# Nanobody variants against a Bacillota transcriptional repressor

An asparagine, able both to donate and to accept hydrogen bonds, sits among greasy side chains on a helix of the target, a transcriptional repressor from Bacillota. The sequence shown may be just one domain of that protein.

Target: MDTDNLKNMLIEADIRPTFQRLKILEYLNLNHTHPTVDEIYINLCPIIPTLSKTTVYNTLKSFVKANIVDEIKIENTEIRYDIITEPHGHFKCKKCGTIYNFHFPYNLVDSEDLKDFEIDSKNIYLSGTCPKCQDADI

Starting nanobody: EVQLVESGGRLVRTGGSLRLSCAASGSISSIWFMGWFRQAPGKEREVVALIFFTEGETWHADFVKGRFTISRDNAKNTVYLQMNSLKPEDTAVYYCAANLIGYIGWYWGQGTQVTVSS

Backbone model:
């Protein structure tokens, strides 16, 4: 996704596309590493001298509220963030806490209960035991 | 890995002009942006100008606005800083830096000294 599309995402969500906001969103668009607030701050603070961890946190919360960014919560660990560009799912391993991304077909969820509904987004969250942790049990 | 080599720093008079160059080599396809930073004796390193490799967007600090211009030669993977209307307070070591996609952290050049005399 290019810079003009990211700017339009913010404008359509009634968020002023400041330099800080655009660079945070651009960072997430280019880096699918599920970063924390601290990781985003460390990478951007050299080019935004007034940037604080609080500003990064508040910016990300506004993006989550606007459905531009997903908030990924791992029990007893720091919250991580991922940009919403296309339908995909998250699997959390209960043993190691690792979050795996996966893509799913746009028609995976099809329910008569949603007949005539206009669906703007689809998100799948799964939890269980990953293959690596299953092998360790053997 | 990216290697950055700065050149062009020298002594110039107040009001003069100077062009700095930074040649990038190595894993250059992963560069998100490059920029110029400067550090005067006893001061913290500060960002001067940035150029983003994704769409060529540039950014300049307010204290150099209208005097300095960052640019890129795509064929040579070289970033330039054109410095005009130089002032004694522009005296510093100028560093080239690169930020890569998927990395936490920065790559830095060795620095080039710019000295502006009255």
């Amino acid at each position: 996704m290019d810079t003009d599309n990211l700017k339009n995402m913010l404008i359509e969500a009634d968020i002023r596309p400041t330099f800080q906001r655009l660079k945070i969103l651009e960072y997430l668009n280019l880096n699918h590493t599920h970063p924390t607030v601290d990781e985003i701050y460390i990478n951007l603070c050299p080019i935004i001298p007034t940037l604080s961890k609080t500003t990064v946190y508040n910016t990300l919360k506004s993006f989550v509220k606007a459905n531009i960014v997903d908030e990924i919560k791992i029990e007893n660990t720091e919250i991580r963030y991922d940009i919403i560009t296309e339908p995909h799912g998250h699997f959390k391993c209960k043993k190691c806490g690792t979050i795996y991304n996966f893509h799913f077909p746009y028609n995976l969820v099809d329910s008569e209960d949603l007949k005539d509904f206009e669906i703007d987004s689809k998100n799948i969250y799964l939890s269980g035991t990953c293959p690596k942790c299953q092998d360790a049990d053997i | 890995e990216v290697q950055l080599v700065e050149s062009g720093g020298r002594l110039v008079r107040t009001g003069g002009s100077l062009r700095l160059s930074c040649a990038a080599s190595g894993s250059i396809s992963s560069i998100w942006f490059m920029g110029w930073f400067r550090q005067a004796p006893g001061k913290e390193r500060e960002v001067v100008a940035l150029i983003f490799f994704t769409e060529g967007e540039t950014w300049h600090a307010d204290f150099v606005k209208g005097r300095f211009t960052i640019s890129r030669d795509n064929a040579k993977n070289t970033v330039y800083l054109q410095m005009n209307s130089l002032k004694p307070e522009d005296t510093a070591v100028y560093y080239c830096a690169a930020n890569l996609i998927g990395y936490i952290g920065w790559y830095w050049g060795q620095g080039t000294q710019v000295t502006v005399s009255s």

All structures and changes in binding described here come from computation, and none has been checked by experiment. Numbering runs sequentially along each chain. Each variant is built on, and compared with, the incumbent, the best design so far. Mutations are always in the nanobody, whose binding loops are CDR1, CDR2 and CDR3.

## F52D + I101H

Q: What follows when an acid replaces Phe52 in CDR2 and histidine replaces Ile101 in CDR3?

A: The variant is a poorer predicted binder than the start. Both mutations give up hydrophobic character, but neither design is placed reliably on the target, so contacts offer no explanation.

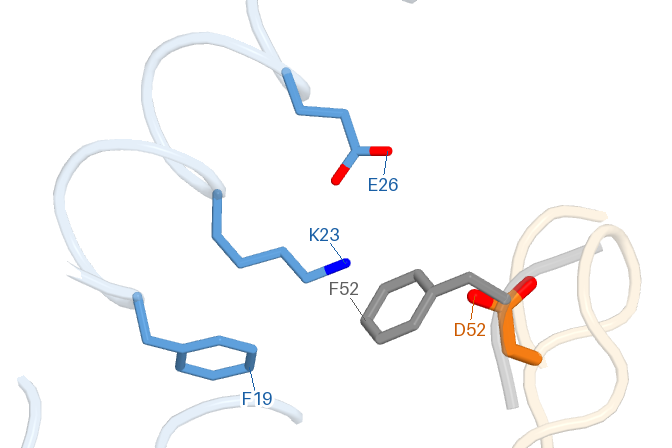
F52D with target Phe19, Lys23 and Glu26; close-ups show the old side chain gray, the new one orange and target residues blue. These views use one predicted model apiece and draw its polar contacts as dashes; the discussion ignores those that don't recur across predictions.

## W32Y + E55D

Q: How does a smaller aromatic at CDR1 position 32 fare alongside a shorter acid at CDR2 position 55?

A: The pair makes a poorer predicted binder. Tyrosine offers less packing surface than tryptophan, though with the binding geometry uncertain, the cause stays open.

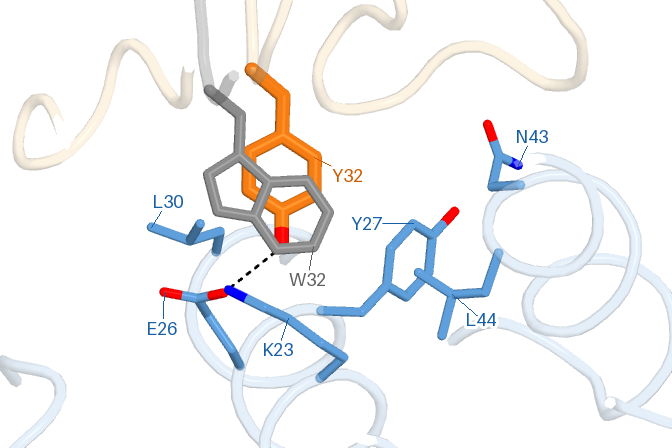
W32Y with target Lys23, Glu26, Tyr27, Leu30, Asn43 and Leu44.

## W32L + E55K

Q: What if Trp32 becomes leucine while Glu55 becomes lysine?

A: This too is a poorer predicted binder. An aromatic side chain disappears and a charge reverses, and no trustworthy structure shows which matters.

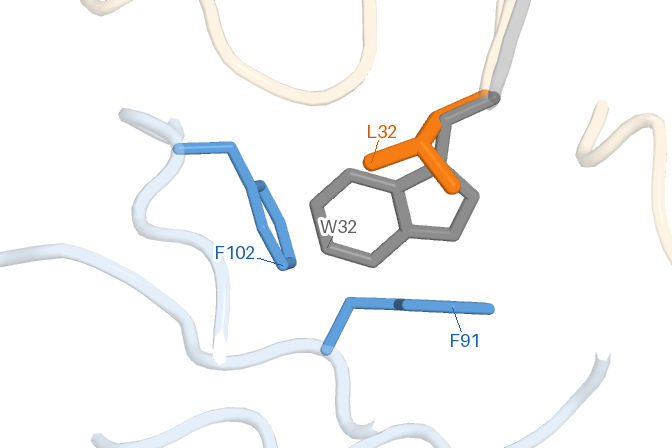
W32L with target Phe91 and Phe102, the old binder superimposed on the new pose.

## W32N + W106I

Q: Suppose two tryptophans go, Trp32 to asparagine and CDR3's Trp106 to isoleucine. What results?

A: A poorer predicted binder results, and the start remains the incumbent. Lost aromatic surface is a possible cause, but the placement is again too doubtful to say.

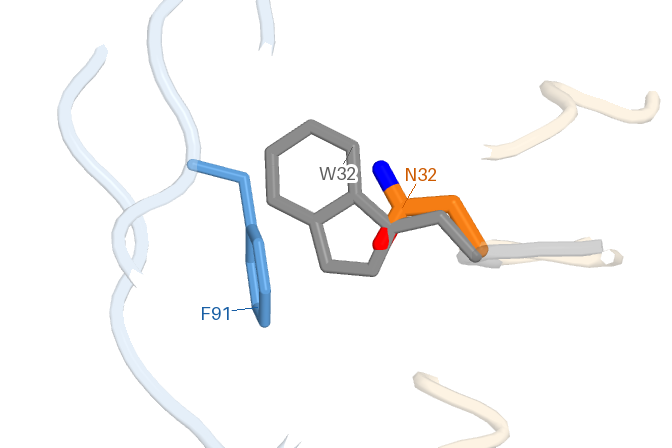
W32N with target Phe91, the old binder superimposed on the new pose.

## E55D + G102N

Q: What happens when the shorter acid at 55 accompanies asparagine in place of CDR3's Gly102?

A: This variant is a better predicted binder and becomes the incumbent. It adopts a credible pose, with Asp55 hydrogen bonding to target Thr3. Asn102 bonds through its backbone to target Asn31 and through its side chain to the backbone of target His32. Replacing flexible glycine may also steady CDR3, though the two mutations' contributions cannot be separated.

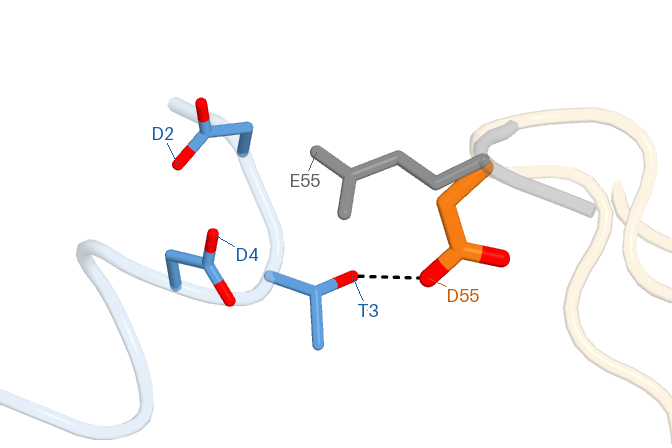
E55D with target Asp2, Thr3 and Asp4.

## F33Y + D55S

Q: What comes of adding a hydroxyl to CDR1's Phe33 and changing Asp55 to serine?

A: The outcome is a far poorer predicted binder, with no dependable pose. In the incumbent, Phe33 rests against target Ile47 and Asp55 bonds to target Thr3. A hydroxyl may be unwelcome at that greasy contact, and serine may not replace the acid's bond.

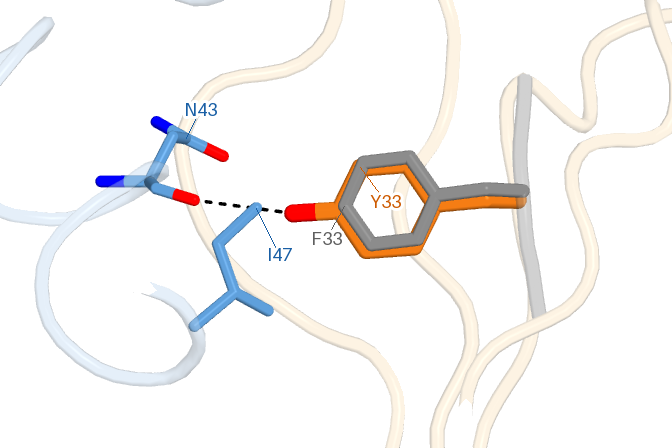
F33Y with target Asn43 and Ile47.

## F52E + G105A

Q: How do glutamate at 52 and alanine at CDR3 position 105 compare with the incumbent's residues?

A: They give a much poorer predicted binder that cannot be placed with confidence. The incumbent's Phe52 lies against target Lys23, while Gly105 only grazes target Asn43. An acid might seem a natural partner for lysine, yet both variants with an acid here lose, perhaps because the ring suits lysine's hydrocarbon stem. Alanine could also crowd the loop.

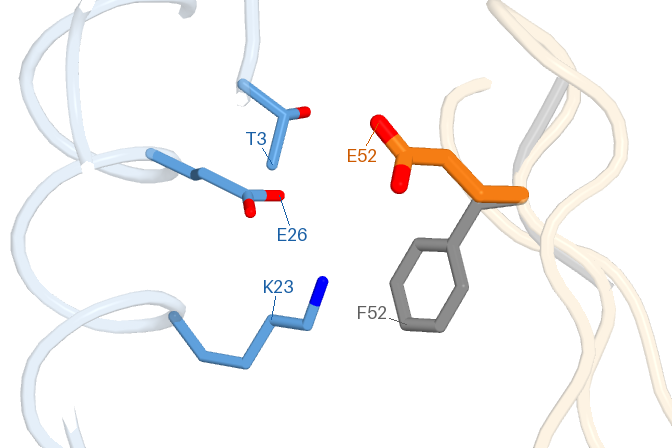
F52E with target Thr3, Lys23 and Glu26, the variant overlaid on the earlier design's pose.

## N99R + L100I

Q: In CDR3, what is the effect of arginine at 99 with isoleucine at 100?

A: The design is a poorer predicted binder. Arg99 retains Asn99's hydrogen bond to target Asn43, while Ile100 loses a faint touch on target Asn31.

Elsewhere, Thr54 gains a bond to target Glu26 and Asp55 packs against target Thr3. However, framework Phe37 and Val47 leave target Pro46 and Ile47 respectively, and Asn102 loses its bond to target His32. The long arginine may be shifting the whole interface.

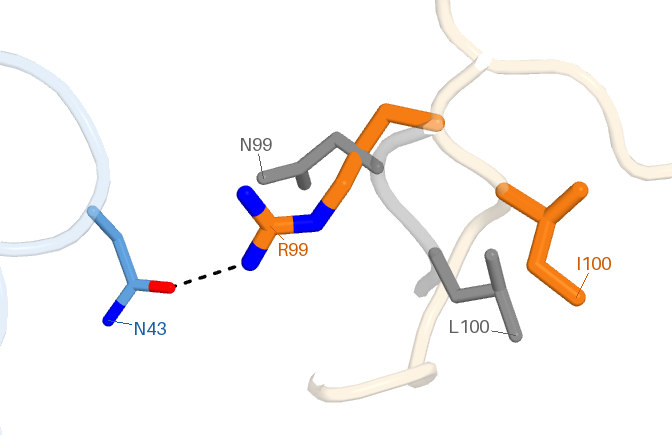
N99R + L100I with target Asn43.

## N99D + I104L

Q: What if Asn99 becomes aspartate and Ile104, also in CDR3, becomes leucine?

A: A far poorer predicted binder emerges, its orientation unresolved. The incumbent's Asn99 bonds to target Asn43, and Ile104 leans on target Glu39. Aspartate lacks the amide's donor and may be repelled by that glutamate, while leucine's different branching could disturb the packing.

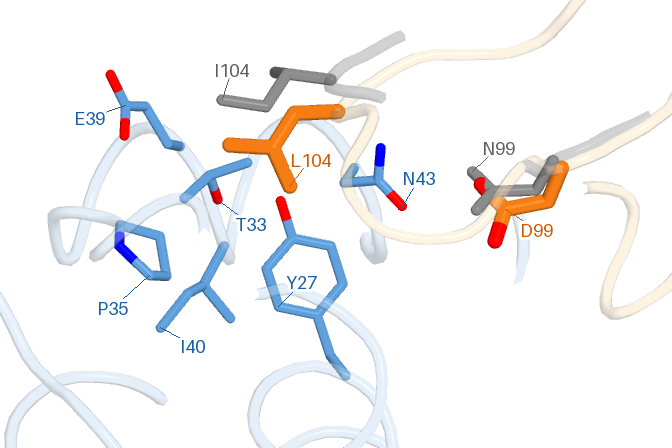
N99D + I104L overlaid on the earlier design's pose, with target residues including Tyr27, Glu39 and Asn43.

## I101V + W106Y

Q: How does trimming two CDR3 side chains, Ile101 to valine and Trp106 to tyrosine, turn out?

A: The variant is a far better predicted binder, and both mutations carry forward. Val101 meets target Leu30 as isoleucine does. Tyr106, like tryptophan, bonds to the backbone of target Asn43 and covers target Pro46 and Ile47. The smaller residues may fit more easily, but these unchanged contacts do not explain so large a gain.

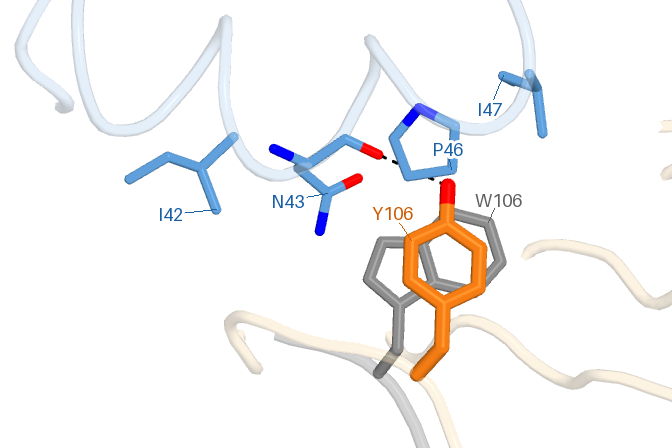
W106Y with target Ile42, Asn43, Pro46 and Ile47.

## E57I + Y106F

Q: What happens with isoleucine replacing CDR2's Glu57 and phenylalanine replacing Tyr106?

A: Against the new incumbent, this is a much poorer predicted binder. Phe106 still covers target Pro46 and Ile47 but has no hydroxyl to bond with the backbone of target Asn43. Ile57 makes no lasting contact, forfeiting a salt bridge to target Lys23. Glu57's unfavorable closeness to target Glu26 goes too, but Asp55 now approaches that acid. Either lost polar link could contribute.

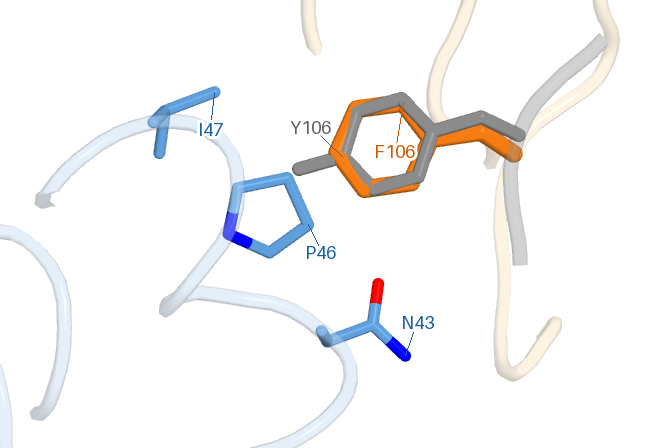
Y106F with target Asn43, Pro46 and Ile47.

## W59V + N102Q

Q: What about valine for CDR2's Trp59, with a longer amide at 102?

A: Together they yield a poorer predicted binder. Val59 still touches target Phe19. Gln102 keeps the backbone bond to target Asn31 but misses target His32, suggesting that the amide's reach matters. Thr54 also leaves target Leu30, and Asp55 loses its bond to target Thr3.

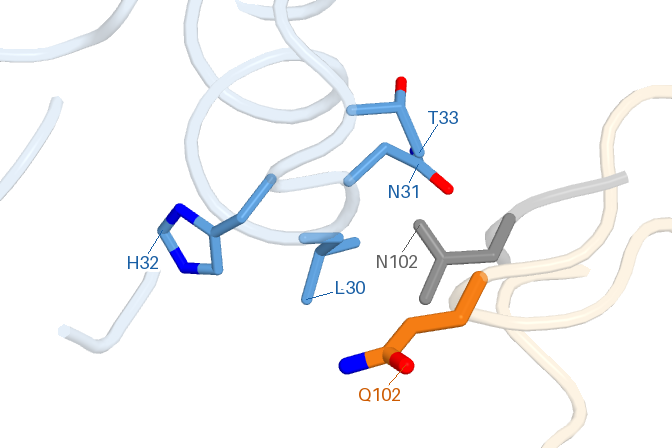
N102Q with target Leu30, Asn31, His32 and Thr33.

## D55T + V101W

Q: Where does a variant with threonine at 55 and tryptophan at 101 rank?

A: It is a far poorer predicted binder. Thr55 touches target Thr3 without aspartate's hydrogen bond. Trp101 stays on target Leu30, but Ile104 comes away from target Glu39, possibly because the bulky ring displaces CDR3.

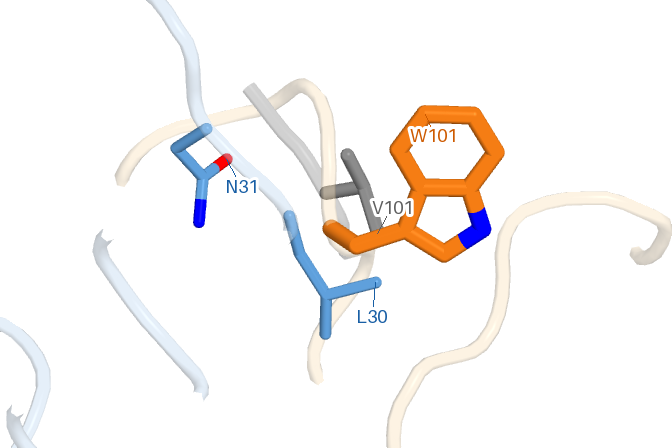
V101W with target Leu30 and Asn31.

## V101F + N102Y

Q: What do neighboring aromatics at 101 and 102 produce?

A: They produce a much poorer predicted binder. The contact with target Leu30 and the backbone bond to target Asn31 survive, but the bond to target His32 does not. That loss, the added bulk or both may be responsible.

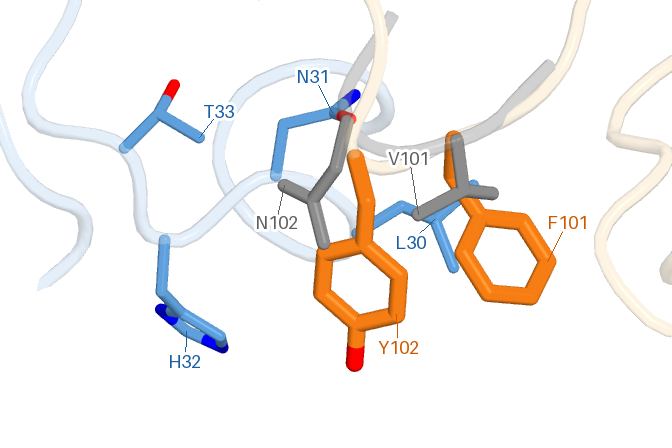
V101F + N102Y with target Leu30, Asn31, His32 and Thr33.

## N99D + N102L

Q: What follows from exchanging Asn99 for aspartate and Asn102 for leucine?

A: The result is a far poorer predicted binder, lacking a reliable pose. The incumbent's asparagines bond to target Asn43 and to the target's Asn31–His32 loop. Leucine's side chain cannot hydrogen bond and aspartate's cannot donate, so both attachments may suffer.

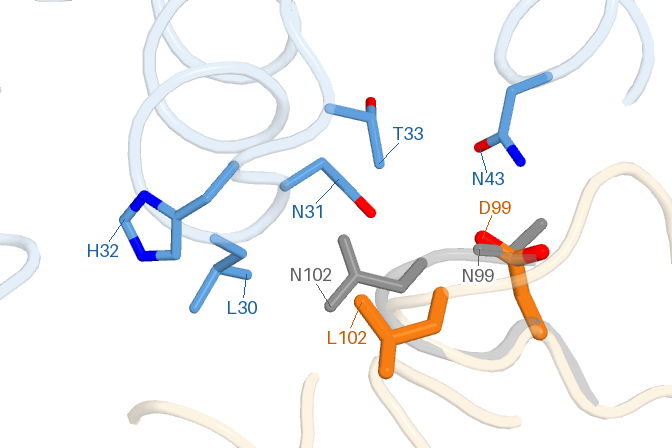
N99D + N102L overlaid on the earlier design's pose, with target residues including Asn31, His32 and Asn43.

## The overall best: E55D + I101V + G102N + W106Y

This design is a far better predicted binder than the start, and its interface is modelled with moderate confidence.

Final nanobody: EVQLVESGGRLVRTGGSLRLSCAASGSISSIWFMGWFRQAPGKEREVVALIFFTDGETWHADFVKGRFTISRDNAKNTVYLQMNSLKPEDTAVYYCAANLVNYIGYYWGQGTQVTVSS

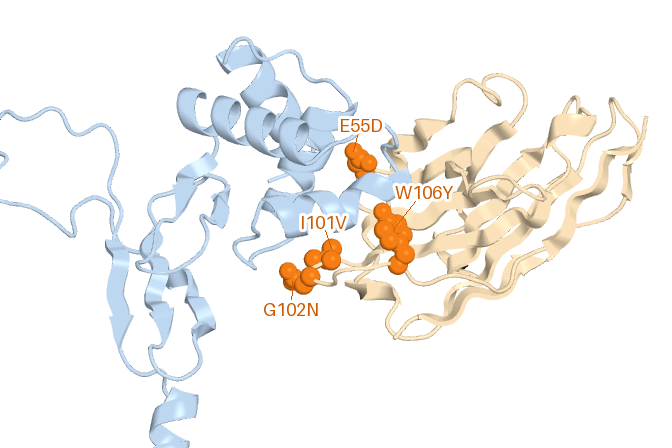
The whole final complex, with the target pale blue, the binder pale orange and side chains that differ from the start as orange spheres.

## What this target wants from a binder

The predictions favor a CDR3 that combines hydrogen bonds with compact packing. Target Asn43 is the hub, engaged by the amide of Asn99, the backbone of Tyr103 and the hydroxyl of Tyr106, whose ring covers target Pro46 and Ile47. A small hydrophobic residue at 101 appears to suit target Leu30, and a short amide at 102 reaches the backbone of target His32.

Around this, the favored design keeps its aromatics: Trp32 against target Glu26, Tyr27, Leu30 and Leu44, Phe33 against target Ile47, and Phe52 and Trp59 against target Phe19. Framework Phe37 and Val47 extend the greasy contact. Acids serve at 55, bonding to target Thr3, and at 57, pairing with target Lys23.

The predictions disfavor acids at 52, charge at 99, rings at 101, longer or nonpolar residues at 102, replacing Trp32 and removing the donor at 106. Because every variant changes two positions, each preference remains an inference.